# Editing a minibinder against a FAS1-like dehydratase domain

The starting design is a 93-residue minibinder that lays its third helix across the target, a FAS1-like dehydratase domain-containing protein from Chloroflexota. All structures and binding outcomes here come from prediction rather than experiment.

Target sequence: MTDGGLSIEELKSKIGANLEPLVYEIEKGMLQRFAQAIGDPNPLWQDDEYAAKSTFGAVIAPPTFILTLGFDQIVYRLSQNPSQTVLHGSTELDYYHPVSHGDVITVTTEIAAVRQREGKAGKTTFITFDITYKNQEQEVVAKCRQRAIIY

Starting design: GSNVIGFFILDFNNPKNIKAYIFKDTKELFNFLEKALAKGKLSKEEAISIYSQLILHNESSIKLAEKFGEEEVAKEAEKQLKEVKEEREKAKQ

Predicted starting complex, target first:
């Protein structure tokens, strides 16, 4: 079908391979919208004056903001059917350096594992991703392992 | 799919739905999620996923704040973490 998802064989063939890297320039509005969507009024990411006086010297991204980068590439590759749901299962996050507006983040995603279960309601796919985030200084600012459920 | 959902479900479950919700604080977000769950617009699994993402957010905020000596930020995140964990347990029942 033209709108079907990727086959299990295609997904498994990509285990251990990096997806095409994505590059994002971080804008202040992205950080503000993310903080508002999670209901977090923390002044480190919401208040220029407070953040300027902080150890960071400027507004920084909420720590989990970085997990939003590159996800659309994942959804596009995993589901070409708009009726499918992509549910976040779990995330293990290590971060090393804060991110601020003006930073340029390169996202490299590796498919680490793929499992598929069939049932009466259709297929359910479980995918594990290892993701590395590097800034414009080529520093690794964060790494995560995400598990997604597609059904 | 339902478009009732916060940041990670909007990014993962329905990327073509561009409408995002804005919450002034955590209390407003919790009330929204509780109502959505009660009305059947949000499944238990989806609610648990959202709360787990908020737990990760607050755990990460605590680590960041402690690493960089931002004591008030750490204290607020610890308070929020406790509240989010309580809400996740309620959603499991």
């Amino acid at each position: 079908m033209t709108d079907g998802g990727l086959s299990i064989e295609e997904l498994k063939s990509k285990i251990g391979a990096n997806l095409e890297p994505l590059v994002y320039e971080i804008e202040k509005g992205m950080l503000q919208r993310f903080a508002q969507a999670i209901g977090d009024p923390n002044p480190l990411w919401q208040d220029d004056e407070y953040a300027a006086k902080s150890t960071f010297g400027a507004v920084i991204a909420p720590p989990t903001f970085i997990l939003t980068l590159g996800f659309d590439q994942i959804v596009y590759r995993l589901s070409q059917n708009p009726s499918q749901t992509v549910l976040h299962g779990s995330t293990e996050l290590d971060y090393y350096h804060p991110v601020s507006h003006g930073d340029v983040i390169t996202v490299t995603t590796e498919i680490a594992a793929v499992r598929q279960r069939e049932g009466k309601a259709g297929k359910t796919t479980f995918i594990t991703f290892d993701i590395t985030y590097k800034n414009q200084e080529q520093e690794v600012v964060a790494k995560c392992r995400q598990r997604a459920i597609i059904y | 799919g339902s478009n009732v959902i916060g940041f990670f479900i909007l990014d993962f479950n329905n990327p073509k739905n561009i409408k995002a919700y804005i919450f002034k604080d955590t209390k407003e977000l919790f009330n929204f999620l509780e109502k959505a769950l009660a009305k059947g617009k949000l499944s238990k699994e989806e609610a648990i996923s959202i709360y787990s993402q908020l737990i990760l957010h607050n755990e990460s905020s605590i680590k960041l704040a402690e690493k960089f000596g931002e004591e008030e930020v750490a204290k607020e995140a610890e308070k929020q973490l406790k509240e989010v964990k309580e809400e996740r347990e309620k959603a499991k029942q």

Along that helix, binder L56 rests on target T64 and T91, while H57 sits among target I38, P62 and T64 and hydrogen-bonds to D40 and T64. Binder F23 and T26 pair backbone to backbone with target Q36 and G39. Farther along, binder L64 and F68 cover target F56.

## F to L at position 12, N to H at 13, F to N at 23, K to E at 63

Of these binder residues, only F23 has steady contacts, at target Q36 and A37. What happens when all four change?

The candidate ranks about level with the start, which remains the working design. The pose shifts and H13 reaches target T68. N23 keeps the backbone pairing and hydrogen-bonds to the backbone of target A37, perhaps compensating for the missing ring.

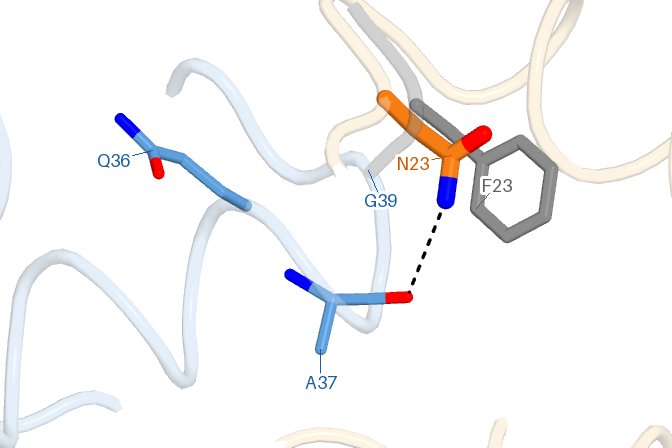
F to N at position 23 beside target Q36, A37 and G39, with the old side chain gray, the new one orange and target residues blue. These views use one predicted model apiece and draw its polar contacts as dashes; some don't hold up in repeat predictions, and the text doesn't count them.

## F to M at position 12

Binder F12 has no lasting contact with the target. Does a flexible methionine make a difference?

Predicted affinity is essentially unchanged, and the edit is dropped. M12 finds no steady partner either.

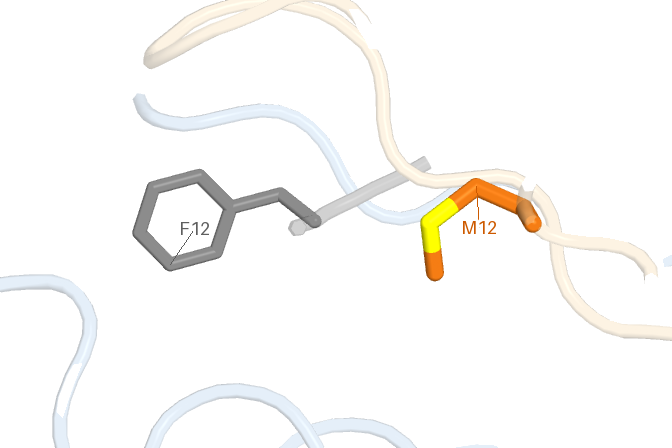
F to M at position 12, with the old binder overlaid on the new pose and no target residue near enough to draw.

## F to L at position 7, H to S at 57, S to V at 60, E to W at 70

Binder F7 touches target F34, H57 sits between target D40 and T64, and S60 meets target P63. Binder E70 contacts target L44 and the T55 backbone. How does replacing them turn out?

This candidate ranks far lower and is discarded. It has no reliable placement on the target. Losing the well-connected histidine is a plausible cause, though any of the edits could contribute.

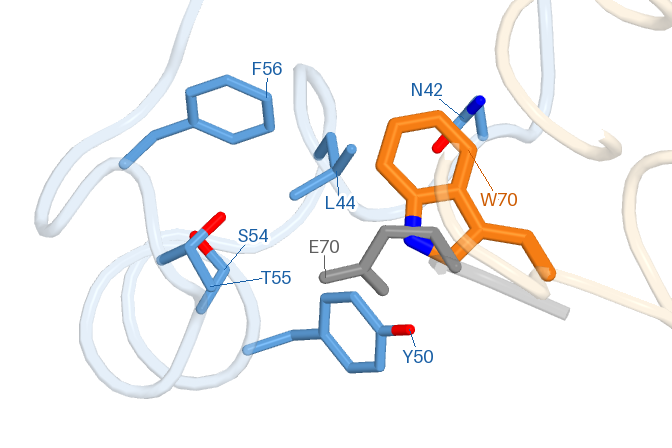
E to W at position 70, with target L44, Y50, T55 and F56.

## F to V at position 23

Binder F23 pairs with the backbone of target Q36 and leans on A37. What does valine do here?

Predicted affinity decreases, so F23 stays. The backbone bond survives, but the pose moves and the contact with target A37 disappears. Valine is probably too short to pack there, and it cannot offer the hydrogen bond that asparagine does.

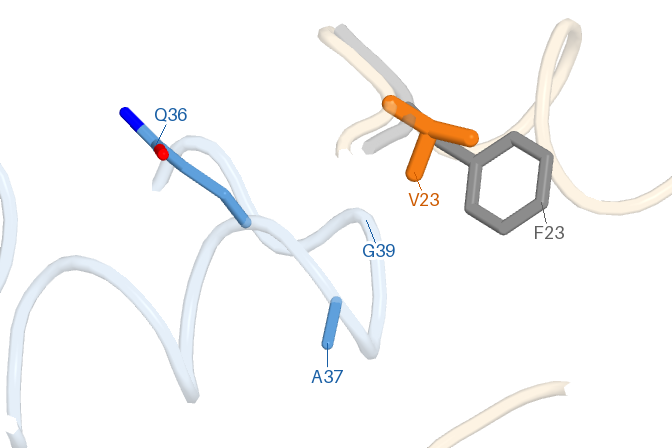
V in place of F at position 23, near target Q36, A37 and G39.

## L to A at position 56

Binder L56 lies against target T64 and T91. How does the design fare with alanine?

It is expected to be a much weaker binder, and leucine is retained. No dependable pose emerges. Since this edit stands alone, the leucine's nonpolar bulk likely helps seat the helix, filling space that a methyl group cannot.

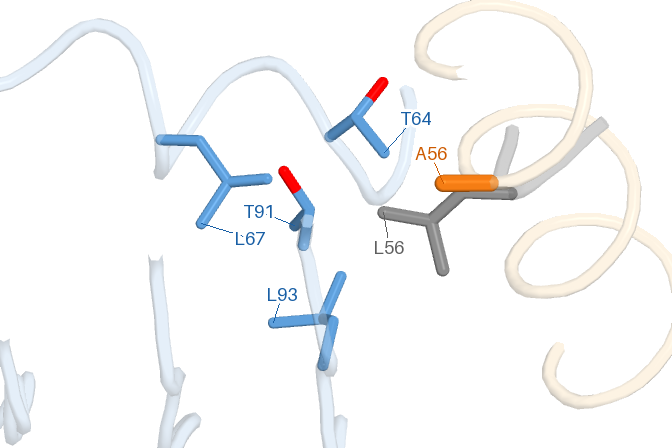
L to A at position 56, with target T64, L67, T91 and L93.

## F to N at position 8, F to M at 12, T to Q at 26

Binder F8 touches target L67, F12 has no stable partner, and T26 bonds to the backbone of target G39. What do these edits do together?

The candidate ranks higher and becomes the working design. In a shifted pose, N8 meets target F71, M12 meets target A37, and binder E46 reaches target L87. Q26 keeps the backbone pairing. Methionine alone made no difference, so the gain probably needs at least one of the other edits.

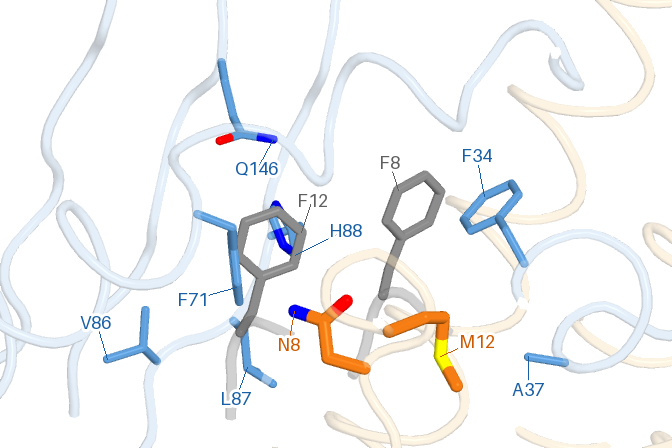
F to N at position 8 and F to M at 12, with target F34, A37, F71 and H88.

## E to D at position 45, H to Y at 57

Binder E45 only grazes target L87 and Y151. H57 nestles among target I38, W45, P62 and T64 and bonds to D40. How do a shorter acid and a larger ring compare?

The pair is predicted to be harmful and is not kept. D45 stays marginal. Y57 bonds to target D40 and W45 but leaves T64, while binder S60 loses target P63 and V73 loses target L44. The larger ring may disturb its neighbors' fit.

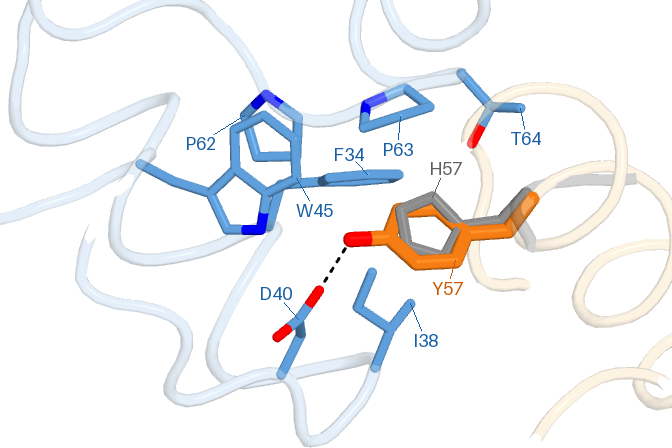
H to Y at position 57, among target I38, D40, W45, P62 and T64.

## I to T at position 5, F to Q at 7

Neither binder residue now touches the target consistently. What follows when both turn polar?

Predicted affinity increases, and both edits are carried forward. T5 stays free and Q7 just brushes target V86. The pose shifts, bringing binder M12 onto target I38 and V73 onto target Y50. Any benefit seems indirect, perhaps because the loop settles differently without its unused hydrophobic groups.

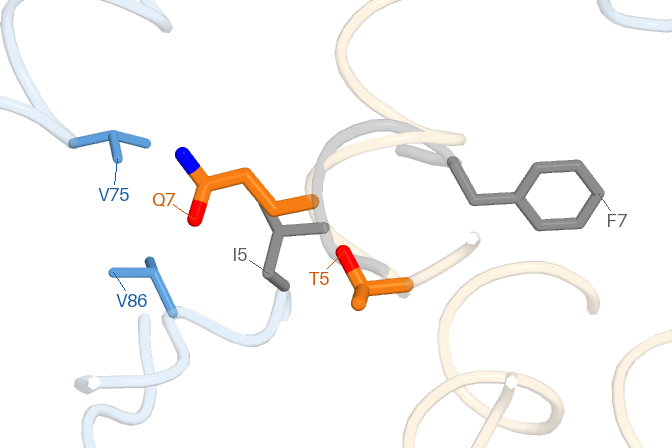
I to T at position 5 and F to Q at 7, near target V75 and V86, with the old binder overlaid on the new pose.

## L to V at position 10, N to K at 13, L to I at 64

Binder L10 rests on target H88, N13 on target T68, and L64 on target F56 and Y95. Where does this combination rank?

It ranks worse, leaving the working design as it is. I64 keeps the same partners, but the pose shifts, V10 and K13 lose theirs, and binder M12 leaves target I38. A looser loop may be responsible.

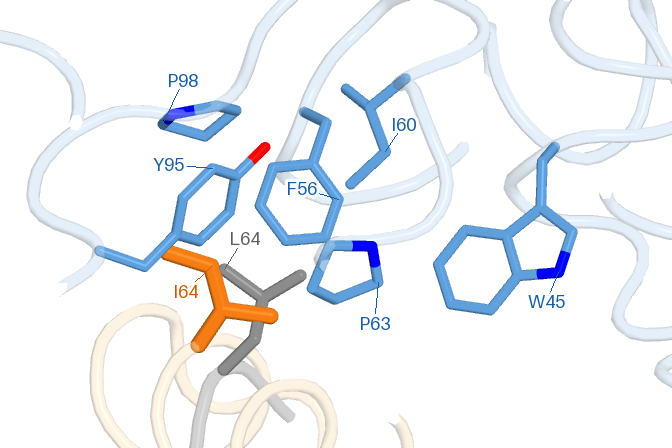
L to I at position 64, with target F56, P63, Y95 and P98.

## N to S at position 14, K to W at 16, F to Q at 23, F to Y at 68

Binder N14 skims target T68, and K16 has no regular contact. F23 holds target Q36 and A37, while F68 covers target F56 and P98. What is the net effect?

A weaker binder is predicted, and the edits are set aside. S14 gains target F71, W16 gains target F34 and T68, and Y68 keeps its partners. However, the pose moves, M12 loses target I38, and Q23 loses target A37. That last loss echoes the valine candidate and may matter here too.

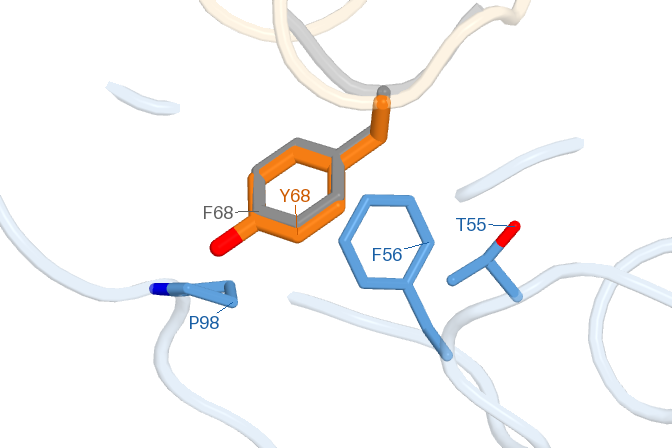
F to Y at position 68, beside target T55, F56 and P98.

## M to A at position 12, D to G at 25

Binder M12 sits on target I38, and D25 lightly touches target G39. What comes of shrinking both?

The edits are predicted to be harmless but bring no gain, so neither is adopted. A12 and G25 make only glancing contacts, while binder N13 picks up target M30. The methionine's packing appears dispensable here.

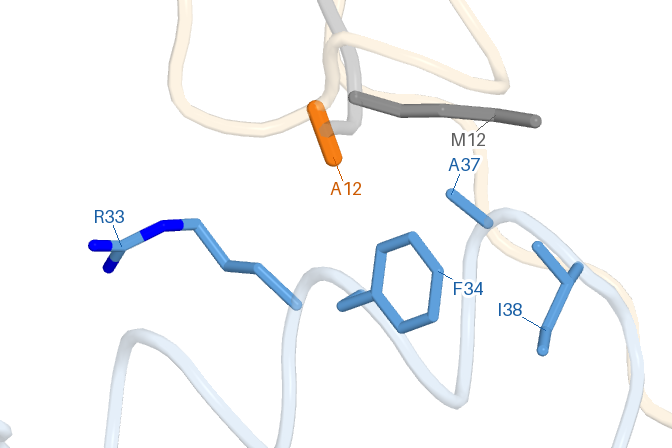
M to A at position 12, near target R33, F34, A37 and I38.

## E to I at position 46, V to Q at 73, Q to N at 80

Binder E46 contacts target L87, V73 contacts target L44 and Y50, and Q80 grazes target D40 and P41. Do these edits move the ranking?

The rank hardly changes, and the working design stands. Q73 hydrogen-bonds to target N42 and Y50, while I46 nearly loses its contact and N80 has none that lasts. Gains and losses may cancel.

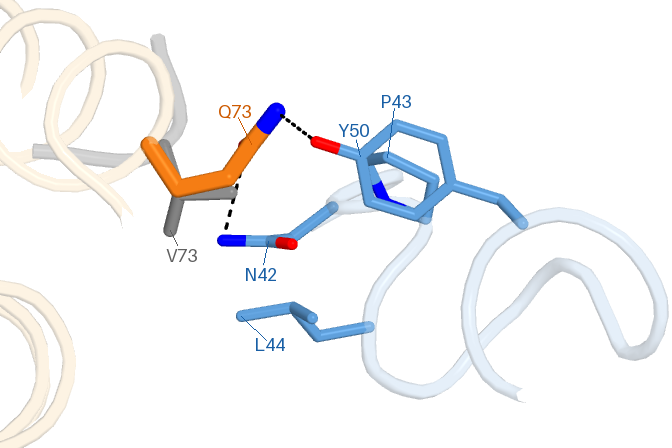
V to Q at position 73, with target N42, P43, L44 and Y50.

## V to K at position 4, E to Q at 46, Q to H at 53, F to Y at 68

Binder V4 has no steady partner, E46 lies on target L87, Q53 bonds to target T91, and F68 covers target F56 and P98. How does this set perform?

The candidate is expected to be a stronger binder and takes over as the working design. K4 reaches target P82, Q46 keeps target L87, and Y68 adds a backbone hydrogen bond to target T55. H53 packs against and bonds to target T64, which loses its bond to binder H57. The imidazole may suit this partly polar surface, but no edit can be credited alone, and Y68 also appeared in a lower-ranked candidate.

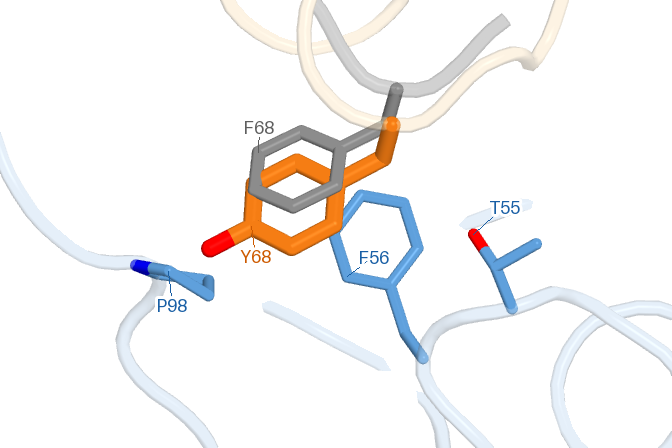
Y in place of F at position 68, with target T55, F56 and P98.

## N to I at position 3, L to I at 64

Binder N3 makes no consistent contact, while L64 lies on target F56 and P98. What do isoleucines bring?

Predicted affinity falls, and both are rejected. I3 stays free and I64 adds target Y95, but binder N13 and P15 leave target F71. Isoleucine's branching suits helices less well than leucine's, which might explain why both I64 candidates rank lower, though neither isolates it.

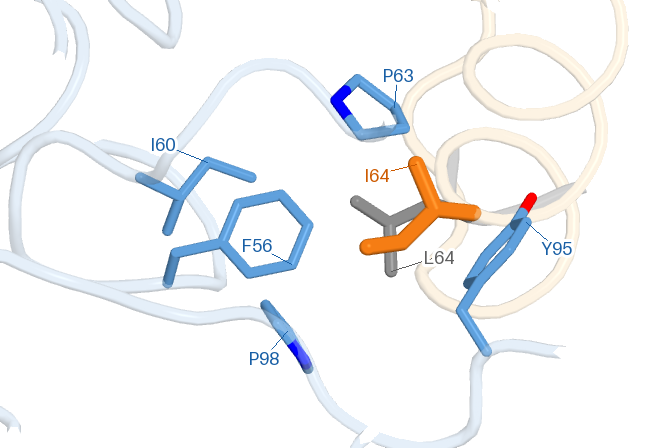
L to I at position 64, near target F56, I60, Y95 and P98.

## S to M at position 61

Binder S61 only just reaches target W45 and P63. What does a longer, nonpolar side chain change?

The candidate ranks about the same, so serine stays. M61 packs against target W45, F56 and P63, yet the added contact brings no predicted advantage.

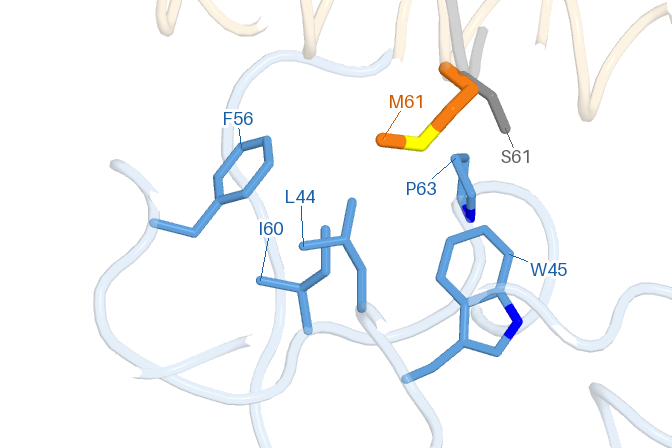
S to M at position 61, with target W45, F56 and P63.

## G to K at position 6

Binder G6 lies in the opening loop without a steady target contact. How does lysine fare there?

The edit is predicted to be helpful and joins the working design. K6 has no lasting partner either, so the contacts do not explain the gain. Replacing glycine may restrict the loop's shape.

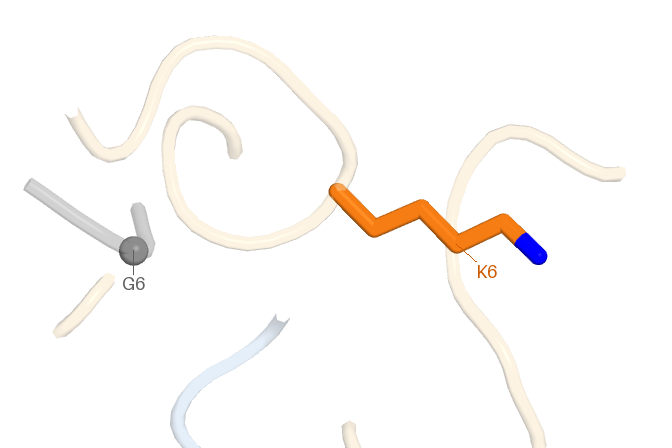
G to K at position 6, with the old binder overlaid on the new pose and no target residue close enough to show.

## N to I at position 3, L to V at 10

Binder N3 brushes target Y76, and L10 brushes target A37. What results from changing both?

The candidate ranks lower and is not taken up. I3 gains a backbone hydrogen bond to target T85, while V10 has no stable contact. Each edit appeared in an earlier lower-ranked candidate, but never alone, so the cause is unresolved.

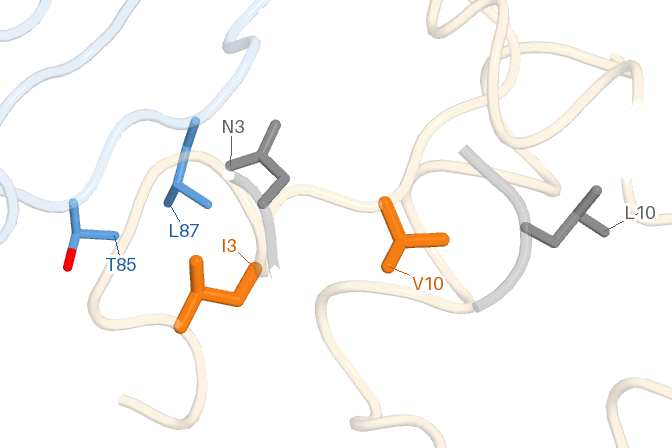
N to I at position 3 and L to V at 10, near target T85 and L87, with the old binder overlaid on the new pose.

## What this target wants from a binder

The best design is the working design with K6. It ranks far higher than the start, with a confidently predicted interface, and also carries K4, T5, Q7, N8, M12, Q26, Q46, H53 and Y68.

Final design: GSNKTKQNILDMNNPKNIKAYIFKDQKELFNFLEKALAKGKLSKEQAISIYSHLILHNESSIKLAEKYGEEEVAKEAEKQLKEVKEEREKAKQ

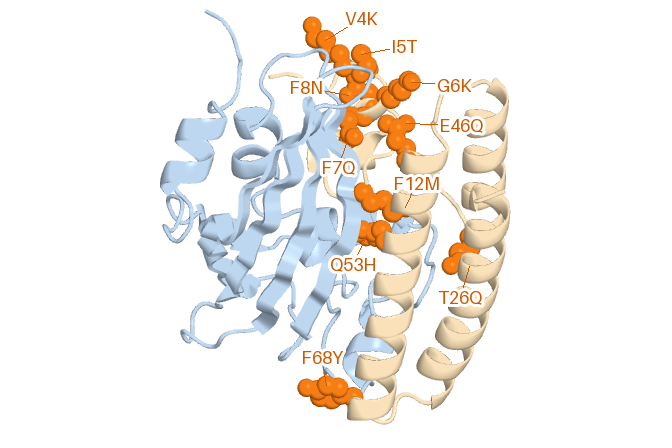
The final complex, with the target pale blue, the binder pale orange and side chains that differ from the start as orange spheres.

The predictions favor a helix seated around target T64. Binder position 56 needs a substantial nonpolar side chain such as leucine against target T64, T91 and L93. Histidine is favored at 57, where it combines packing with a bond to target D40, and the best design has another at 53. Binder L64 and an aromatic ring at 68 cover target F56.

Binder positions 23 and 26 pair with the target backbone at Q36 and G39, and 23 does best with a side chain that engages target A37. The opening loop is favored with polar residues at positions 4 to 8, while binder D11, N13, N14 and P15 gather on target F71.

The predictions argue most clearly against alanine at 56 and valine at 23. Serine or tyrosine at 57, isoleucine at 3 or 64, and valine at 10 are also suspect, though only tested alongside other edits. Extra contact, as at 61, does not by itself raise predicted affinity.